The target is a VOC family protein from Streptomyces, possibly a single domain of it.

Target sequence: MSVELTHLTLYSDDPVSLARFWAAVFTKSVTQDQGPAPRPRVVFEEGRRPEVLYFEGPRAGHLSGSGAMLGIQSETGTLAQEVARLIGLGALIVVEEKGVEGLPKVTMSDPGGNQFSVVPGKEEQIDWERAREAESKELTSGTATAVIIVPDEEPGSLHDRDLSGFVM

Starting minibinder sequence: HRRRRDRRRRERRRADADDEAFYQAMIDLYSEAIEWARRTAGGGDNSPERRKILYRYQRRRAELLAAYDIRERRRERRRRRH

The two are predicted to dock like this:
């Protein structure tokens, strides 16, 4: 590929506040570019794509409500943990749905009204796949005896539990 | 054939597990969002906008619980046909 994704620009009536939100999401700081009209920005580590998020005031002619949508994924946290953290930072849940291979996906709105997606964390997806593989091995012939993990033997299975009051 | 029946049974169990995980995760998410919204409202921020958000989360959680209950009833009927 001969092109690279270098930056994305997000728009808000209050770009500094939106920049603070996204800096907190990525555990980064807000900085300023060095142009004649400095913009707040969030700069990522070398090699990341995009390298930078910029934040600007509203502009006539940019698409409203139908632009590109960011997708984010926690390195080590679960989807539930990340969504809860994002709510604490000021995001709102827009819709939940099944994503790829039946995994959950949550669309959220940032404080500037931009929608973005949150998917299960990287480690969470790996654990989920391991649990599904272990379950599949249990479903093979009745002679299968070696199952490395059996999540349905864990206390707190949903089959016989009252769902009220579950908080992760 | 036994292999075909076993494959269909395995696929059904995977689909049921995926559905259960989905509903559990989403119900938990909305429970957390509701709890957070109640705590911030208790600080005197009982604006109409805050109340609308809380109501929407409560309604969505109730819808997810109802959908989960309907799916459990369908699973029970399938099991009892044997």
């Amino acid at each position: 590929m001969s092109v690279e994704l270098t930056h994305l620009t997000l728009y808000s009536d209050d770009p500094v506040s939106l920049a603070r939100f996204w800096a907190a999401v990525f555990t980064k700081s807000v900085t300023q570019d060095q142009g004649p009209a400095p913009r707040p920005r969030v700069v990522f580590e070398e090699g990341r794509r995009p390298e930078v998020l910029y934040f600007e005031g509203p502009r006539a002619g940019h698409l409203s409500g139908s632009g590109a949508m960011l997708g984010i994924q926690s390195e080590t946290g679960t989807l539930a943990q990340e969504v809860a953290r994002l709510i604490g930072l000021g995001a709102l849940i827009v819709v939940e749905e099944k994503g790829v291979e039946g995994l959950p996906k949550v669309t959220m709105s940032d404080p500037g009204g931009n929608q973005f997606s949150v998917v299960p964390g990287k480690e969470e997806q790996i654990d989920w796949e391991r649990a599904r593989e272990a379950e599949s091995k249990e479903l093979t012939s009745g002679t299968a005896t070696a199952v490395i993990i059996v999540p349905d033997e864990e206390p707190g299975s949903l089959h016989d539990r009252d769902l009220s009051g579950f908080v992760m | 054939h036994r292999r075909r029946r076993d494959r269909r049974r395995r696929e059904r169990r995977r689909a049921d597990a995926d559905d259960e995980a989905f509903y559990q995760a989403m119900i938990d998410l909305y429970s957390e969002a509701i709890e957070w919204a109640r705590r911030t409202a208790g600080g005197g921020d009982n604006s109409p906008e805050r109340r609308k958000i809380l109501y929407r989360y409560q309604r969505r959680r109730a819808e997810l619980l109802a959908a989960y209950d309907i799916r459990e009833r369908r699973r029970e009927r399938r099991r009892r046909r044997h």

Every structure and outcome here is a computed prediction, and no binding has been measured.

What happens when the first trial changes Tyr68 to Trp, at a site in the binder's second helix with no steady target contact? The variant ranks about level with the starting design, which remains the incumbent, the best design so far. The larger ring finds no lasting partner either.

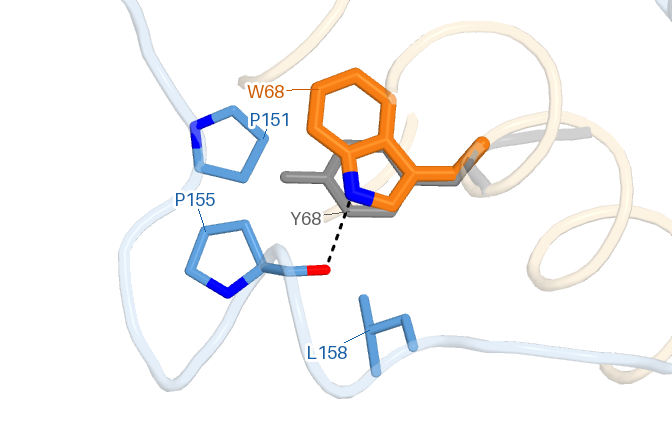
Tyr68 to Trp near the target's Pro151, Pro155 and Leu158, with the old side chain gray, the new one orange and target residues blue. Here and below, any dashes link polar atoms that lie close in one sampled model; some don't hold up in repeat predictions, and the text doesn't count them.

In the binder's first helix, Arg14 lies close to the target's Arg132, so how does Arg14 to Leu fare? It ranks higher and becomes the incumbent. Leu14 packs against the target's Glu135, Ser136 and Leu139. The gain probably comes from removing repulsion between positive charges while laying a hydrophobic side chain against the target helix.

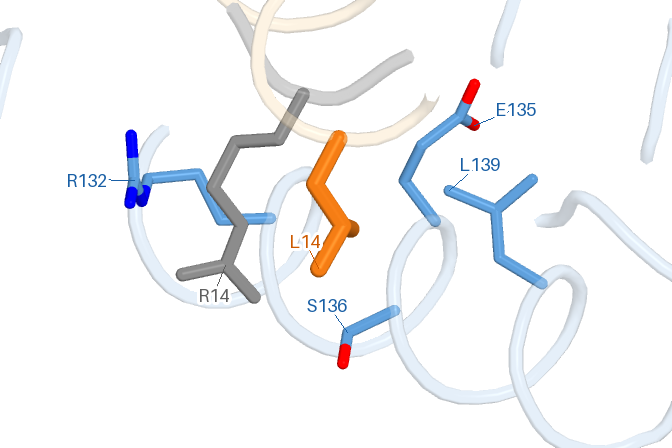
Arg14 to Leu, with the target's Arg132, Glu135, Ser136 and Leu139.

Farther along the first helix, binder Ala21 rests against the target's Trp128. What does Ala21 to Arg do? The design ranks higher, and Arg21 is carried forward with Leu14. Arginine keeps the Trp128 contact and also reaches the target's Ala131, so its long side chain plausibly covers surface that a methyl group cannot.

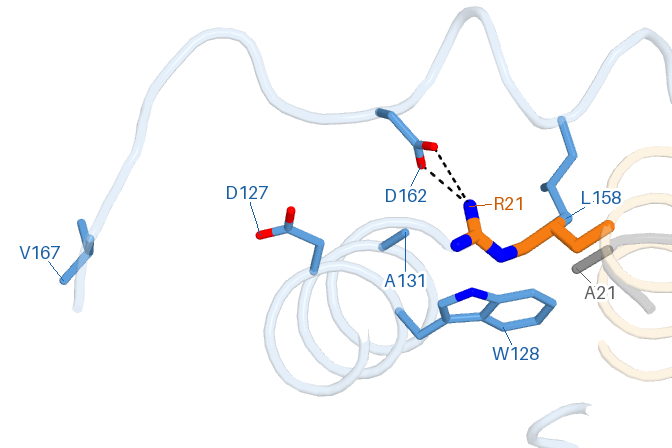
Ala21 to Arg, with target residues including Asp127, Trp128 and Ala131.

Does Glu76 to Leu matter, late in the binder's second helix, where the glutamate has no steady target contact? The rank barely moves, and the incumbent stays. Leucine also goes unpartnered. The pose shifts and binder Glu32 loses touch with the target's Ala84, at no evident cost.

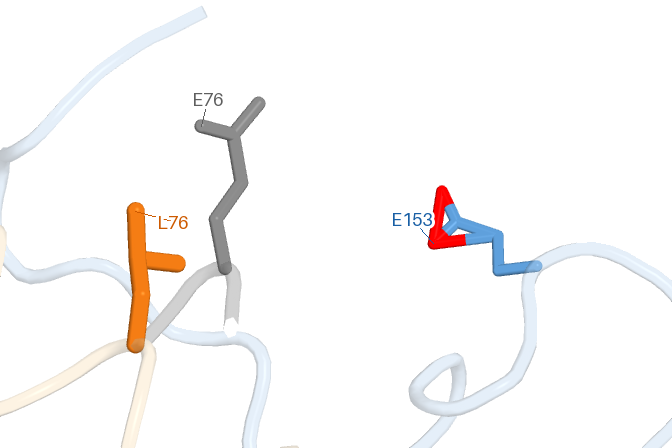
Glu76 to Leu, with the target's Glu153.

What about Glu20 to Gln in the binder's first helix together with Arg71 to Glu in its second, when neither original holds on to the target? The pair ranks about the same as the incumbent and is set aside. Neither replacement engages the target, and binder Ala25 slips off the target's Trp128 without apparent effect on rank.

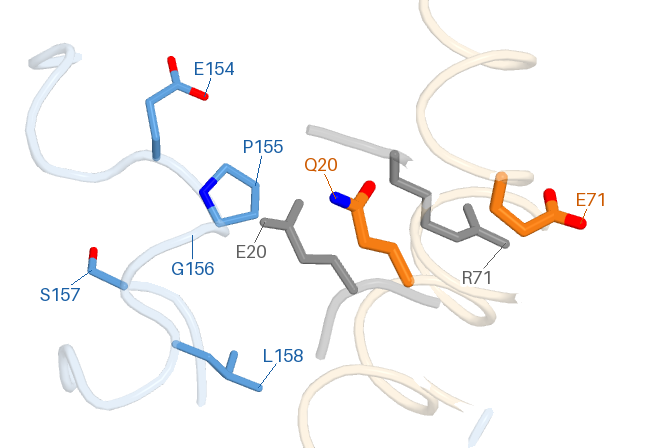
Glu20 to Gln and Arg71 to Glu, with the target's stretch from Glu154 to Leu158.

Arg9, early in the binder's first helix, only grazes the target's Ala146, Val147 and Ile149. How does Arg9 to Glu compare? It ranks no higher and no lower, leaving the incumbent in place. Glu9 has no steady contact, and binder Arg21 now packs against the target's like-charged Arg132. The faint contacts of Arg9 seem dispensable.

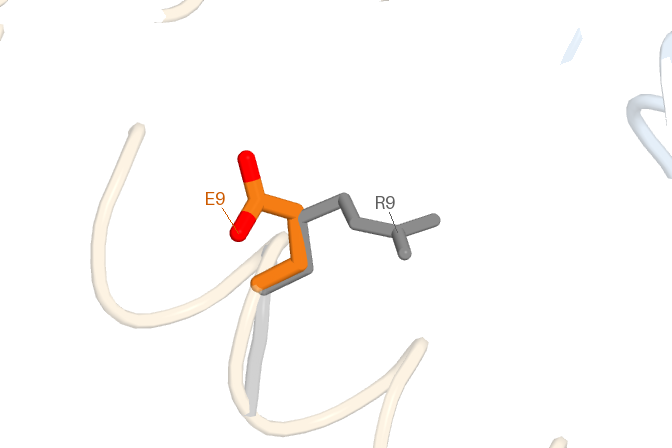
Arg9 to Glu, with no target residue near enough to draw.

Does the same charge reversal register at Arg74 to Glu, a site in the binder's second helix that lacks a steady target partner? Again the rank is essentially unchanged, so the incumbent holds. Glu74 is just as unengaged, although binder Arg21 settles against the target's Arg132.

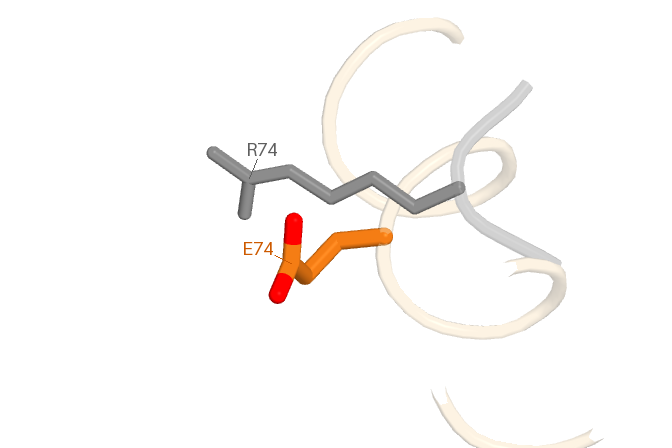
Arg74 to Glu, with no target residue within drawing range.

The next trial pairs Trp36 to Glu with Glu76 to Ala. Binder Trp36, in the first helix, packs against the target's Ala84, while Glu76 has no steady contact. What follows? The variant ranks far lower and is dropped. It has no reliably predicted pose, so new contacts cannot be read. Since position 76 tolerated leucine, the likelier cause is a charge replacing a large hydrophobic group at the interface, though the trial does not isolate it.

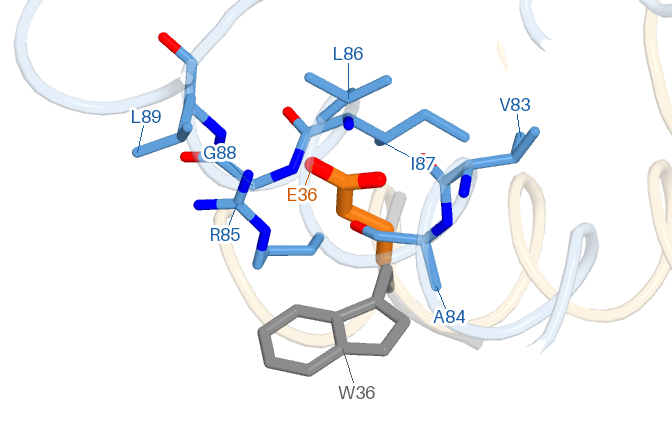
Trp36 to Glu, laid onto the earlier pose beside the target's Val83 to Leu89.

In the binder's first helix, Leu29 packs against the target's Leu79, Ala80 and Val83, and Ala33 brushes the target's Ile87 and Ile93. How do Leu29 to Val and Ala33 to Asp fare together? They rank far lower, and the incumbent stands. The binder takes a different pose in which neither residue has a steady target contact. Valine is shorter and less suited to a helix, and aspartate brings charge to a hydrophobic patch, so either or both could be responsible.

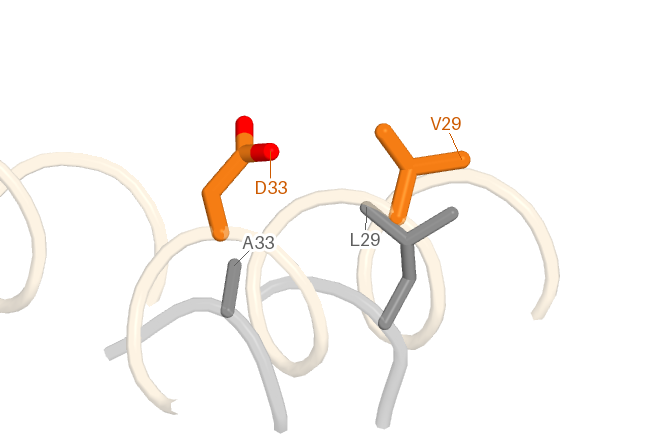
Leu29 to Val and Ala33 to Asp, with no target residue close enough to show.

Binder Ile53, in the second helix, lies against the target's Leu92. What comes of exchanging it for its isomer, Ile53 to Leu? This design ranks lower and is not kept. Leu53 still meets Leu92, and binder Glu32 leaves the target's Ala84, a loss that was harmless earlier. The contacts do not explain the drop, though isoleucine's branching may fit better.

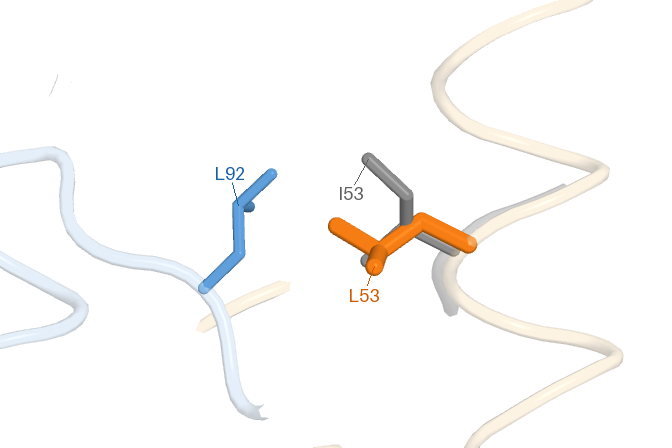
Ile53 to Leu, with the target's Leu92.

Back where the binder skims the target's Ala146, Val147 and Ile149, what does Arg9 to Ile bring? The variant ranks alongside the incumbent without replacing it. Ile9 forms no steady contact despite those hydrophobic neighbors. Binder Leu14 and Arg21 pick up the target's Arg132, while binder Glu32 loses the target's Ala84.

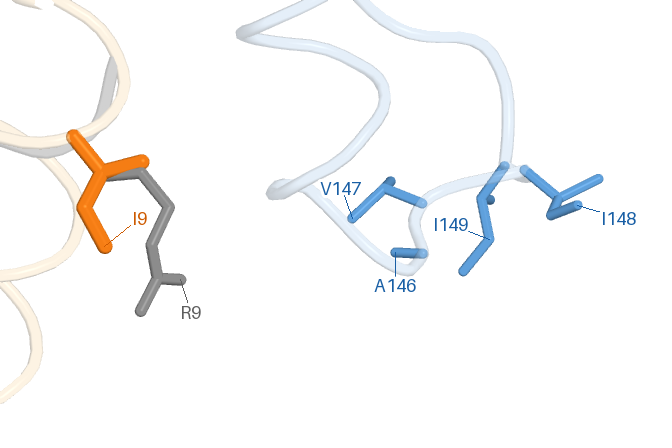
Arg9 to Ile, with the target's Ala146, Val147, Ile148 and Ile149.

How does the binder's first helix take Asp6 to Asn combined with Ala33 to Asn? Asp6 has no steady target contact, and Ala33 lightly touches the target's Ile87 and Ile93. The combination ranks far lower and is discarded. Asn6 stays free, while Asn33 and binder Tyr57 now pack against the target's Ile87, and binder Glu32 loses the target's Ala84. Both variants with a larger, polar residue at 33 fare badly, which suggests a tight nonpolar site, but each carries a second substitution.

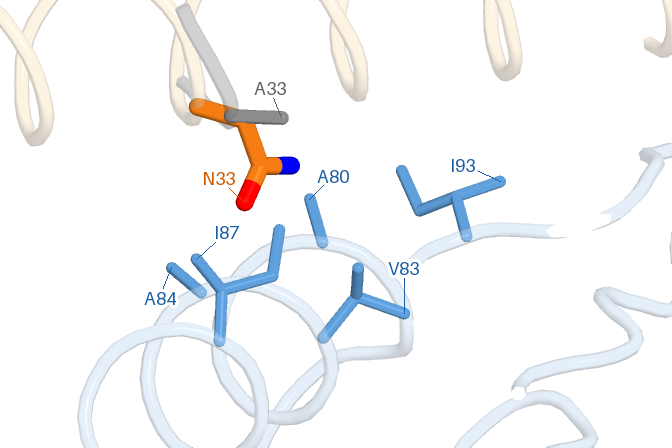
Ala33 to Asn, with the target's Ala80, Val83, Ala84, Ile87 and Ile93.

Arg75, in the binder's second helix, has no lasting contact with the target. Does Arg75 to Met make a difference? It ranks roughly even with the incumbent, which stays. Met75 is equally idle. Binder Arg21 moves against the target's Arg132 and binder Glu32 parts from the target's Ala84, shifts already seen without a change in rank.

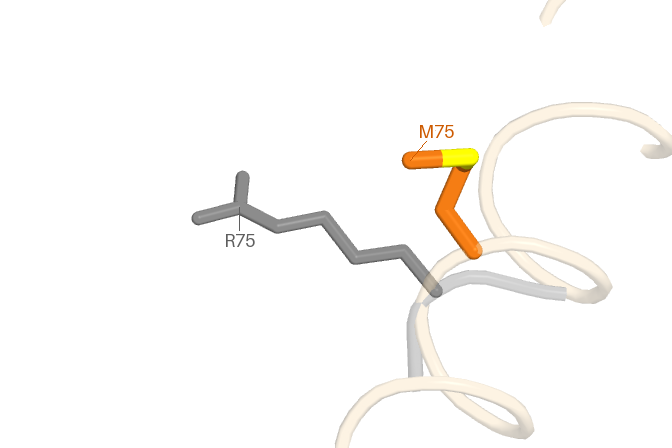
Arg75 to Met, with no target residue near enough to appear.

Also in the second helix, binder Arg60 packs against the target's Glu96 and forms a salt bridge with it. What happens with Arg60 to Met, accompanied by Arg75 to Gln at that unengaged site? The rank is about the same, and the incumbent is retained. Met60 only skims the target's Ile93 to Glu96, and Gln75 finds no partner. The salt bridge may contribute little, or new contacts may offset its loss, such as binder Leu14 with the target's Arg132 and binder Asp18 with the target's Glu101.

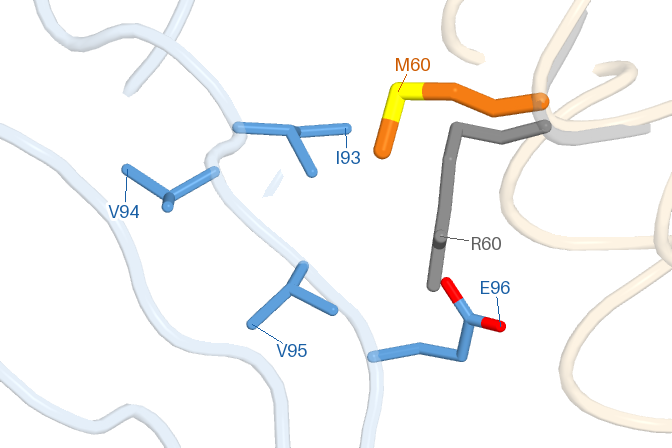
Arg60 to Met, with the target's Ile93, Val94, Val95 and Glu96.

And what of Arg74 to Leu, returning to a binder arginine with no steady target contact? The design ranks much as the incumbent does and is not adopted. Leu74 stays unengaged, while binder Glu32 meets the target's Ala80 and binder Arg21 nears the target's Arg132. With glutamate and leucine both neutral, position 74 appears to matter little.

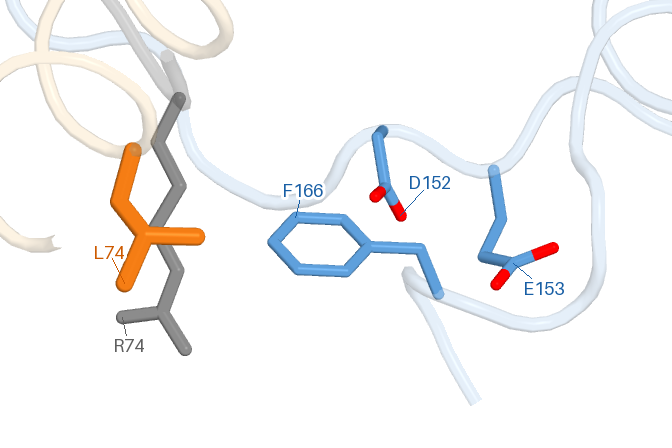
Arg74 to Leu, with the target's Asp152, Glu153 and Phe166.

Binder Ala17, in the first helix, packs against the target's Glu135, whereas Glu72 in the second has no steady contact. Where do Ala17 to Ser and Glu72 to Gln place the design? It ranks higher, and both substitutions join the incumbent. Ser17 hydrogen-bonds to the target's Glu135, while Gln72 remains free. Binder Leu14, Asp18 and Asp19 also gain packing against the target's Arg132, Glu101 and Lys98, respectively. A hydroxyl suits a neighboring carboxylate, making serine the likelier contributor, but neither substitution is tested alone.

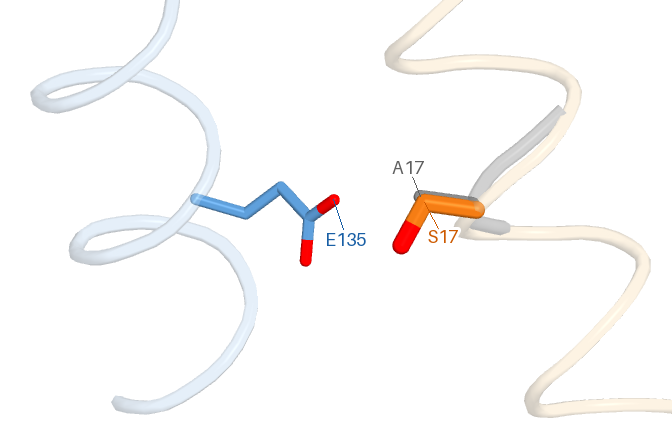
Ala17 to Ser, with the target's Glu135.

In this incumbent, binder Trp36 lies against the target's Ala84 and Gly88. How does Trp36 to Met turn out? It ranks higher and takes over. Met36 keeps those contacts and adds the target's Ile87. A flexible hydrophobic chain probably follows this surface better than a rigid ring, a reading that also fits the poor showing of the variant with glutamate here.

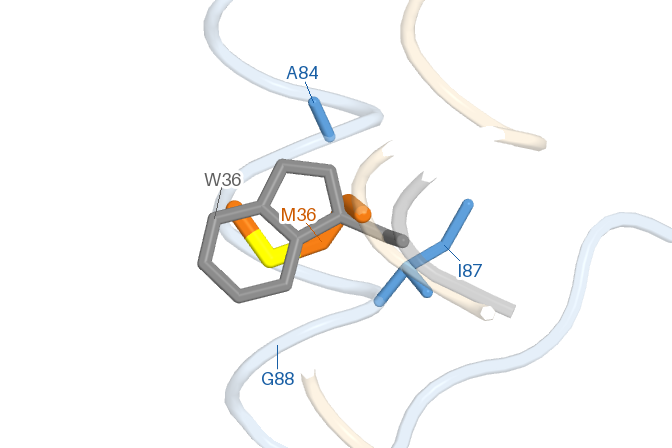
Trp36 to Met, with the target's Ala84, Ile87 and Gly88.

That design is the best overall, ranking far higher than the start with a confidently predicted interface. It carries Arg14 to Leu, Ala17 to Ser, Ala21 to Arg, Trp36 to Met and Glu72 to Gln.

Final sequence: HRRRRDRRRRERRLADSDDERFYQAMIDLYSEAIEMARRTAGGGDNSPERRKILYRYQRRRAELLAAYDIRQRRRERRRRRH

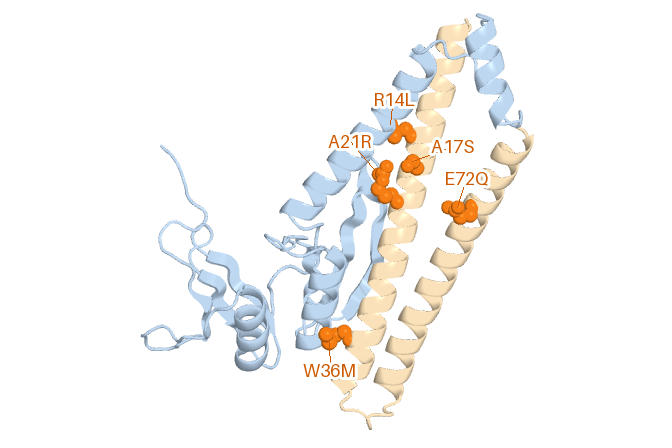
The final complex, with the target pale blue, the binder pale orange and the substituted side chains as orange spheres.

Along the target helix from Trp128 to Leu139, the predictions favor a hydrophobic residue at binder position 14, a small hydrogen-bond donor such as serine at 17, and a long side chain such as arginine at 21. In the final model, binder Arg21 forms a salt bridge with the target's Glu135, and binder Asp18 and Asp19 pair with the target's Arg132 and Lys98.

On the target's surface from Leu79 to Ile93, they favor nonpolar binder residues: leucine at 29, alanine at 33, methionine at 36 and isoleucine at 53. Binder Phe22, Met26 and Tyr30 cover the region around the target's Glu96 and Pro104, and binder Arg56 and Tyr57 hydrogen-bond to the backbone of the target's Ile93, although no trial varies these residues.

The predictions argue against arginine at binder position 14 and leucine at 53 and, less certainly because the substitutions come in pairs, against valine at 29 and polar or charged residues at 33 and 36. The salt bridge from binder Arg60 appears expendable, and the substitutions tried alone at position 9 and from 68 onward offer no predicted gain in binding.